Designing a minibinder against an Actinomycetes sulfurtransferase

Target, a sulfurtransferase from Actinomycetes (possibly one domain of it): MNQFDNSDDGAEGGERGSHAGGTPAALTVDQLLEESRSGLVRVHPSDLEREMAAGALVVDIRPVDQRDRDGEIPGAVVIDRNVLEWRLDPSSAHRLPIADDPARRIVVVCNEGYSSSLAAHTLQRLGLIRATDLIGGFQAWAALRNQSSE

Starting minibinder, 94 residues and the first baseline: NRELEEEERRILRIIRERFADDPEKLRRFLELYRRIKELAEKGRNLSPEERRELREYLDELVDVAREGFPDKDDEDYIRLFRFFAQYINRRLRQ

Modelled complex:
């Protein structure tokens, strides 16, 4: 489903009641996801190739076993989720050469479009103001390509 | 809050100096910045349409900024986008 478990573990967003004020005791994962997405204009799978053609850096954060099993997105850069921020922060000593412009559009792709939203929000906090993610992740994109081949 | 306002004044001074020879681009940058601030201040109340507007304004602001900062290693260019990220993140969460 997302980066730490790509098997579907279902909706685990429980209700914690309504919390007024500025210091909630804890967020559910669904609340965290909604919060992360509040600053994103997410990319629909049908638009991914157009985003790449316009210069977006498409970043596949899926682990190697998923990429080996399901294939990759042509033209995407593969970055392990665990080091993503260090590879894409323009000021990091561990930066990839291609991560040289904080204004570049970045589209993060996970398996189904959950962990990528958390990652994209974190990248925005590093100054990558146009970071976002792919709705439905790799699986949604791949499904569209299978449909178009018919 | 006071630190964010001081950094905003610094950033706007940098922008005015960088575009001093192109007043049309300066005016456009400041207009885009104003519209981005207005949308960001809605915070969690942004509609889907307003989120698309925010993206469109950000895209255009990036295009204008790149014309004034041709060297991407320019520390002021990097500072500009760190400020925008800090400002927008803080406002959207209010």
């Amino acid at each position: 489903m997302n980066q730490f478990d790509n098997s579907d573990d279902g909706a685990e967003g429980g209700e914690r009641g309504s919390h007024a004020g500025g210091t909630p005791a804890a967020l559910t994962v669904d609340q965290l996801l909604e919060e992360s997405r509040s600053g994103l204009v997410r990319v629909h799978p049908s638009d991914l190739e157009r985003e790449m053609a316009a210069g977006a850096l498409v970043v596949d954060i899926r682990p190697v076993d998923q990429r080996d099993r399901d294939g990759e997105i042509p033209g995407a850069v593969v970055i392990d989720r665990n080091v993503l921020e260090w590879r894409l922060d323009p000021s990091s000593a561990h930066r990839l050469p291609i991560a040289d412009d904080p204004a570049r559009r970045i589209v993060v792709v996970c398996n189904e479009g959950y962990s990528s939203s958390l990652a994209a929000h974190t990248l925005q906090r590093l100054g990558l103001i146009r970071a976002t993610d792919l709705i439905g992740g790799f699986q949604a994109w791949a499904a569209l390509r299978n449909q178009s081949s018919e | 809050n006071r630190e964010l306002e001081e950094e905003e004044r610094r950033i706007l001074r940098i922008i005015r100096e960088r575009f001093a020879d192109d007043p049309e681009k300066l005016r456009r940058f400041l207009e885009l910045y104003r519209r981005i601030k207005e949308l960001a201040e809605k915070g969690r109340n942004l509609s889907p349409e307003e989120r698309r507007e925010l993206r469109e304004y950000l895209d255009e602001l990036v295009d204008v900024a790149r014309e004034g900062f041709p060297d991407k290693d320019d520390e002021d260019y990097i500072r500009l986008f760190r400020f925008f990220a800090q400002y927008i993140n803080r406002r959207l969460r209010q």

The structures, contacts and changes in binding described here all come from computational modelling; none has been measured.

1. The first candidate carried D59W and F81M, on binder helices 3 and 4. The pair is predicted to be damaging, and the starting design stayed the baseline. Asp59 had formed a salt bridge with the target's Arg130. Trp59 instead lay against Val41, Arg105 and Arg130, with a hydrogen bond from its own backbone to Arg130. Met81 kept Phe81's contacts with Pro102 and Ala103 but lost the one with Ile129. The binder's Asp63 picked up a salt bridge with Arg130, so that charge was not left unpaired. A plausible reason is that an aromatic ring is a poor substitute for an acid beside arginine, though F81M may share the blame.

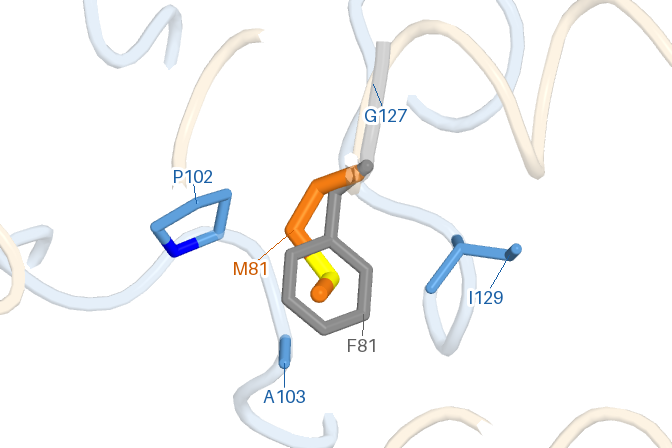
Close-up of F81M, with the old side chain gray, the new one orange and the target's Pro102, Ala103, Gly127 and Ile129 blue. Each close-up shows one of several predicted models, with close polar atoms joined by dashes; the description keeps to bonds found in a majority of the models.

2. The second candidate combined F81M, F84L and A85I, all on helix 4. Predicted binding was weaker, and the baseline was unchanged. Phe81 had packed on Pro102, Ala103 and Ile129, Phe84 on Ile129, and Ala85 on Gly127. In the new model Met81 kept only Ala103, Leu84 had no lasting contact with the target, and Ile85 took over Pro102, Ala103 and Ile129. The binder also sat differently on the target, perhaps because the bulkier Ile85 could not occupy alanine's place. The three mutations cannot be separated.

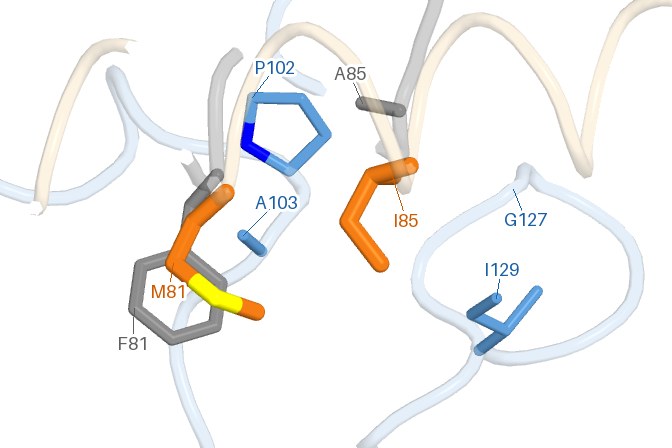
Close-up of F81M and A85I, with the old binder laid onto the new pose and the target's Pro102, Ala103, Gly127 and Ile129 drawn.

3. Next came F29L on helix 2, R55Q on helix 3 and F84I on helix 4. This candidate is predicted to be advantageous and became the new baseline. Residue 29 had no steady target contact before or after. Arg55 had packed on Val41 and paired with the target's Glu51, but it also lay close to the like-charged Arg105; Gln55 kept only the packing on Val41. Ile84 touched Ile129 more lightly than Phe84 had. Nearby, Ile78 gained Pro102 and Ala85 gained Ile129, while Phe81 lost both of those residues. Relief from the repulsion at Arg105 may have outweighed the lost salt bridge, but no variant tested R55Q alone.

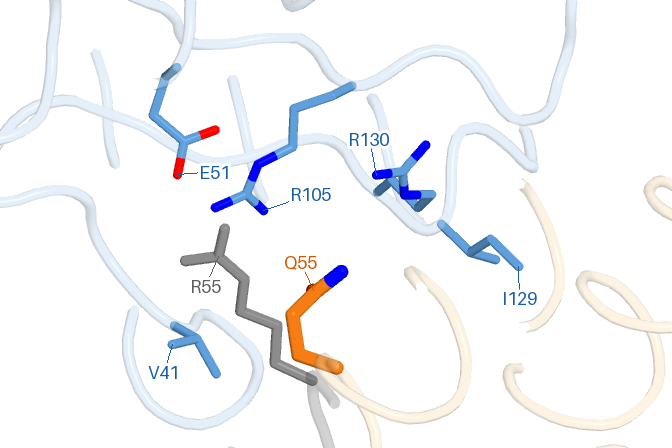
Close-up of R55Q, with the target's Val41, Glu51, Arg105, Ile129 and Arg130 drawn.

4. From that baseline, a candidate took R51K and Q55V, both on helix 3. The calculation disfavored it, so both were dropped. Arg51 had hydrogen-bonded to the backbone of the target's Ser38 and packed on Ser38 and Gly39. Lys51 kept everything except the contact with Gly39, and Val55 still packed on Val41 as Gln55 had. Valine cannot hydrogen-bond through its side chain, but Gln55 had shown no such bond here, so the contacts offer little explanation.

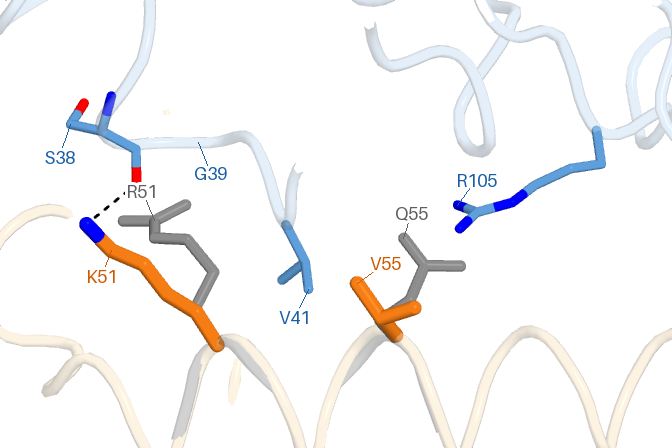
Close-up of R51K and Q55V, with the old binder laid onto the new pose and the target's Ser38, Gly39, Val41 and Arg105 drawn.

5. D59E on helix 3 and R82K on helix 4 were then tried together. Predicted affinity was much lower, and the baseline held. Glu59 preserved the salt bridge with Arg130 and added packing against it. Lys82 formed a salt bridge with Asp89 and a hydrogen bond to the backbone of Leu126, where Arg82 had made only light contact with Pro90 and Ser91. Elsewhere, Arg51 lost Gly39, Tyr77 exchanged packing on Asp101 for packing on Pro102, and Ala85 lost Ile129. The local gains do not account for so large a loss; conserving charge was evidently not enough.

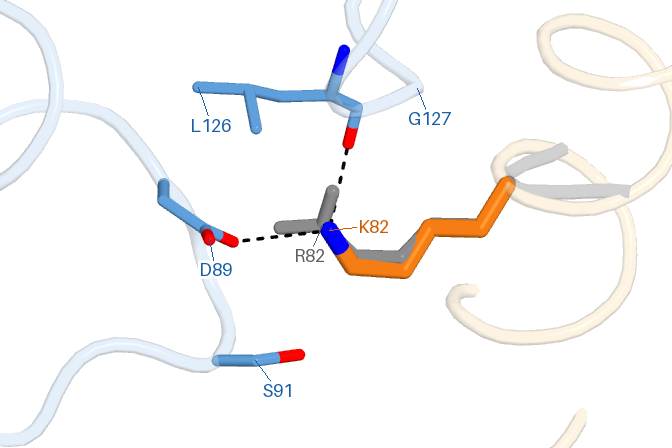
Close-up of R82K, with the old binder laid onto the new pose and the target's Asp89, Ser91, Leu126 and Gly127 drawn.

6. Another candidate joined D59Q and R66A on helix 3 with I78L on helix 4. It is predicted to be strongly damaging and was not kept. The model no longer settled on a reliable placement for the binder, so the new contacts cannot be read. In the baseline, Asp59 paired with Arg130, Arg66 paired with Asp101, and Ile78 packed on Pro102. Neither glutamine nor alanine carries a charge, so the loss of two salt bridges is a reasonable explanation, although I78L was also present.

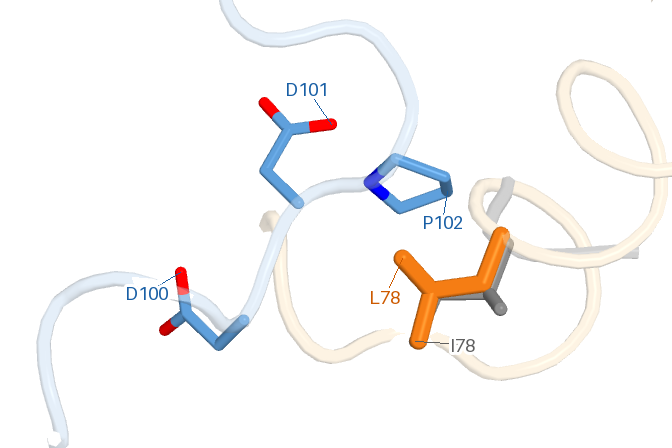
Close-up of I78L, with the variant laid onto the earlier design's pose and the target's Asp100, Asp101 and Pro102 drawn.

7. R51E, Q55F and I78E followed, the first two on helix 3 and the third on helix 4. Predicted binding was far weaker, and the baseline survived. Again the model gave no dependable placement. The residues replaced had held Ser38 and Gly39 (Arg51), Val41 (Gln55) and Pro102 (Ile78). One likely problem is I78E, which puts a charged group where a greasy side chain had rested on proline, but the other two changes could have contributed.

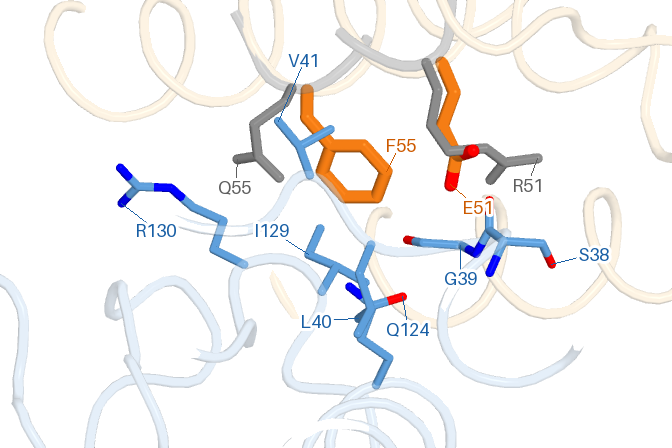
Close-up of R51E and Q55F, with the variant laid onto the earlier design's pose and the target's Ser38, Gly39, Leu40, Val41, Gln124, Ile129 and Arg130 drawn.

8. K72P, in the loop before helix 4, was paired with N89Q on that helix. The calculation strongly disfavored the candidate, and neither mutation was carried forward. Lys72 had been near the like-charged Arg104; Pro72 packed on Asp100 instead. Asn89 had hydrogen-bonded to the backbone of Gln124, whereas Gln89 bonded to that residue's side chain and packed on Arg125. Phe81 gained Ile129 as Leu58 lost it. Glutamine's extra length may not suit the backbone bond that asparagine made, though the part played by the proline is unknown.

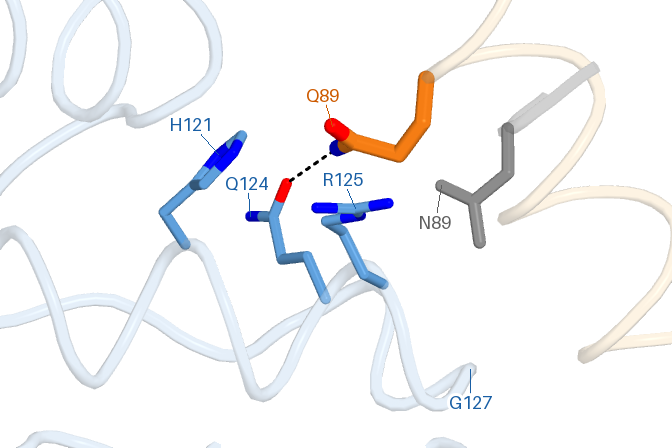
Close-up of N89Q, with the target's His121, Gln124, Arg125 and Gly127 drawn.

9. This candidate had D59T on helix 3, with I78T and F81R on helix 4. It is predicted to be severely damaging, leaving the baseline in place. No trustworthy placement emerged. Asp59's salt bridge with Arg130, Ile78's packing on Pro102 and Phe81's packing on Ala103 were all put at risk at once. Exchanging nonpolar side chains for polar or charged ones beside proline and alanine probably hurt, but the losses cannot be apportioned.

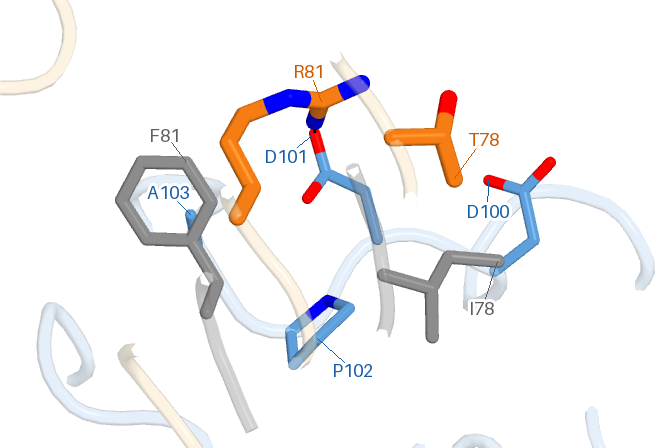
Close-up of I78T and F81R, with the target's Asp100, Asp101, Pro102 and Ala103 drawn.

10. R82N and A85L, both on helix 4, came next. Predicted affinity dropped sharply, and the pair was discarded. The model could not place this binder with confidence either. Arg82 had only grazed Pro90 and Ser91, while Ala85 had packed on Gly127 and Ile129. Leucine is much larger than alanine, so crowding at position 85 is a fair suspicion, but R82N was never tested alone.

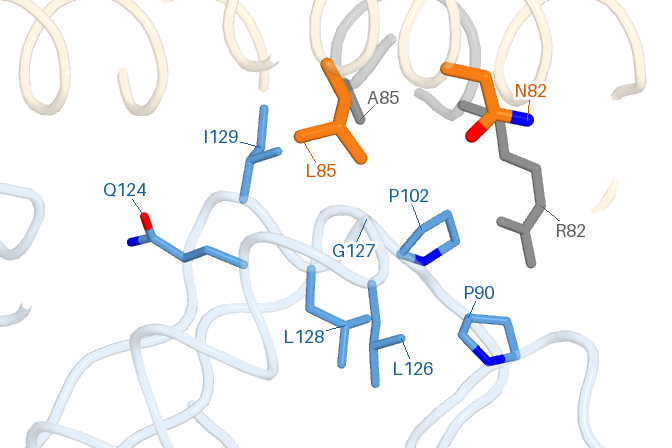
Close-up of R82N and A85L, with the target's Pro90, Pro102, Gln124, Leu126, Gly127, Leu128 and Ile129 drawn.

11. D59W returned, this time with N89T on helix 4. Predicted binding was much weaker, and the baseline did not move. Trp59 packed on Arg105 and Arg130 and made a backbone hydrogen bond to Arg130, but the salt bridge from Asp59 was gone. Thr89 packed on Arg125 without Asn89's hydrogen bond to the backbone of Gln124. The binder shifted on the target; Arg82 gained a salt bridge with Asp89, and Ala85 lost Ile129. Losing two polar interactions fits the result, without showing which mattered more.

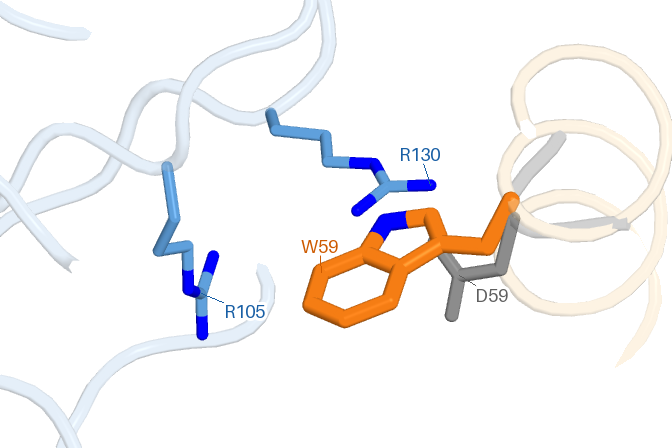
Close-up of D59W, with the old binder laid onto the new pose and the target's Arg105 and Arg130 drawn.

12. R91K and L92R, neighbors near the end of helix 4, formed the next candidate. The calculation favored it, and it became the new baseline. Residue 91 had no steady target contact in either version. Leu92 had none in the baseline, whereas Arg92 hydrogen-bonded to the side chain of Gln124. Tyr77 gained packing on Ala103 but lost its hydrogen bond to Asp101, and Arg51 lost Gly39. The new polar contact at position 92 is the likeliest source of the gain, though R91K came with it.

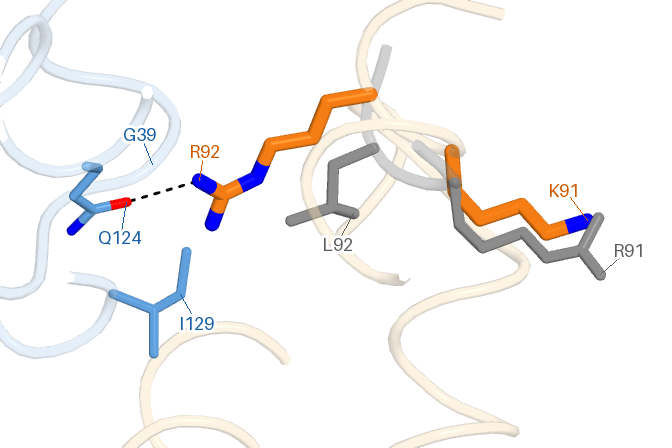
Close-up of R91K and L92R, with the target's Gly39, Gln124 and Ile129 drawn.

13. I11V on helix 1, R51V on helix 3 and D73K in the loop before helix 4 were added to that baseline. The combination is predicted to be advantageous and was carried forward. Residue 11 had no steady target contact before or after. Arg51 gave up its hydrogen bond to the backbone of Ser38 and its packing there; Val51 packed on Gly39. Asp73 had been close to the like-charged Asp100, while Lys73 packed on it. Gln55 also gained a hydrogen bond to the backbone of Ile129. Replacing repulsion with attraction at Asp100 is a sensible explanation, but an untested one.

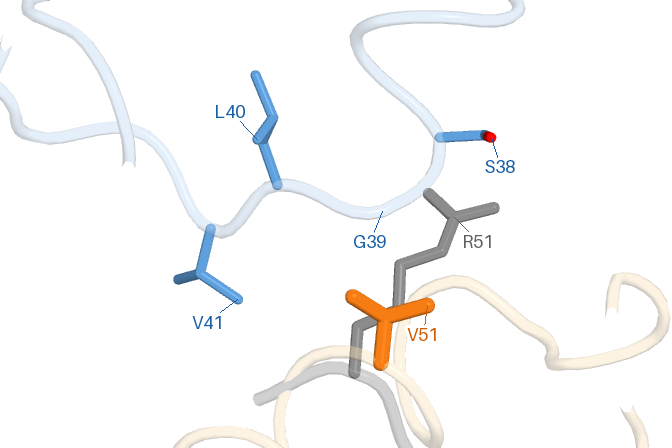
Close-up of R51V, with the target's Ser38, Gly39, Leu40 and Val41 drawn.

14. R52W on helix 3 was joined by A85I on helix 4. This candidate is predicted to be highly damaging, and the baseline remained. The model again failed to commit to a placement. Arg52 had made only slight contact with Val41, while Ala85 packed on Gly127 and Ile129. A branched, larger side chain at 85 may crowd that spot, but the bulky Trp52 is an equally open possibility.

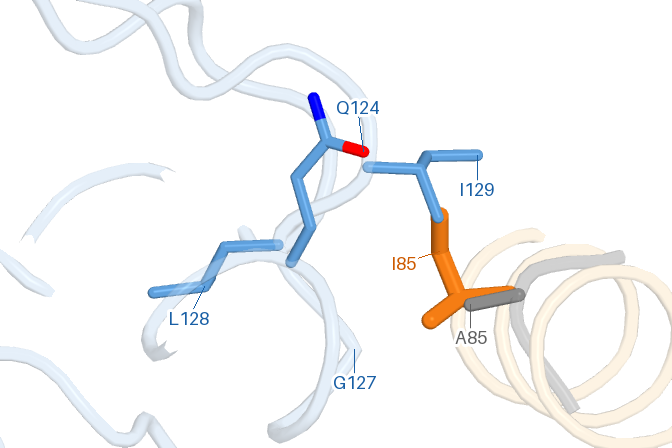
Close-up of A85I, with the variant laid onto the earlier design's pose and the target's Gln124, Gly127, Leu128 and Ile129 drawn.

15. V51R, N89Q and R92L were combined, the first on helix 3 and the others on helix 4. Predicted affinity was far lower, and all three were rejected. Arg51 recovered the hydrogen bond to the backbone of Ser38 but lost Gly39. Gln89 bonded to His121 and to Gln124's side chain, no longer to the backbone of Gln124 and Arg125. Leu92 lost Arg92's hydrogen bond to Gln124 and only brushed Ser38 and Gly39. The binder shifted, and Gln55 lost its bond to Ile129. Leucine's inability to hydrogen-bond through its side chain may be part of the cause.

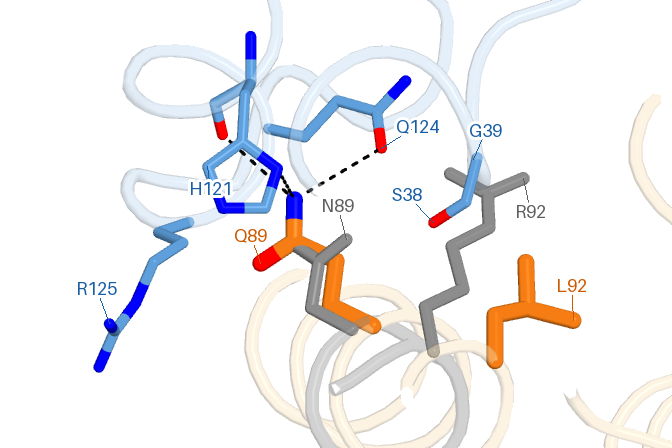
Close-up of N89Q and R92L, with the old binder laid onto the new pose and the target's Ser38, Gly39, His121, Gln124 and Arg125 drawn.

The overall best was therefore candidate 13, whose predicted binding is far stronger than the starting design's. Final design: NRELEEEERRVLRIIRERFADDPEKLRRLLELYRRIKELAEKGRNLSPEEVRELQEYLDELVDVAREGFPDKKDEDYIRLFRFIAQYINRKRRQ

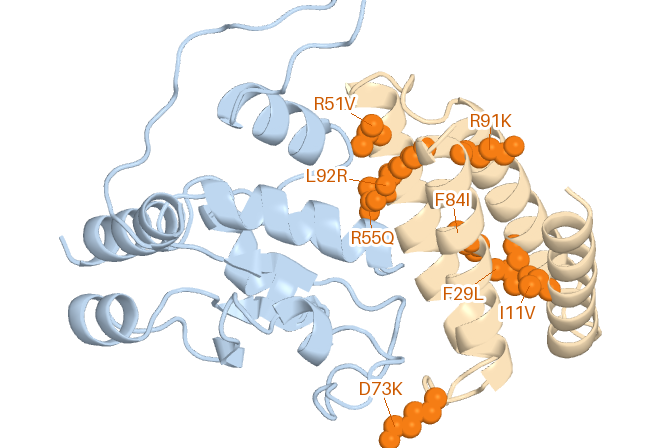
The whole final complex, with the target pale blue, the binder pale orange and the side chains that differ from the start shown as orange spheres.

What this target wants, as far as the predictions go, is a binder whose helices 3 and 4 match charge with charge and grease with grease. Asp59 facing Arg130 and Arg66 facing Asp101 form the charged pairs. Every replacement tried at 59, even glutamate, came in a losing combination, as did the single one at 66. Leu58, Ile78, Phe81 and Ile84 supply nonpolar packing around Pro102, Ala103 and Ile129; the predictions favor keeping polar or charged groups out of 78 and 81. Position 85, against Gly127 and Ile129, appears to want something as small as alanine, since leucine and isoleucine appeared only in losing candidates. At 89, asparagine's hydrogen bonds to the target's backbone look worth keeping over glutamine or threonine. Arginine at 92 can reach Gln124. Near the target's own charges, like charge is best avoided: the gains came with glutamine at 55, near Arg105, and lysine at 73, near Asp100. Valine at 51, against Gly39, belongs to the best design, but its own share is unproven. Because every candidate changed at least two residues, these are preferences to test one at a time, not settled rules.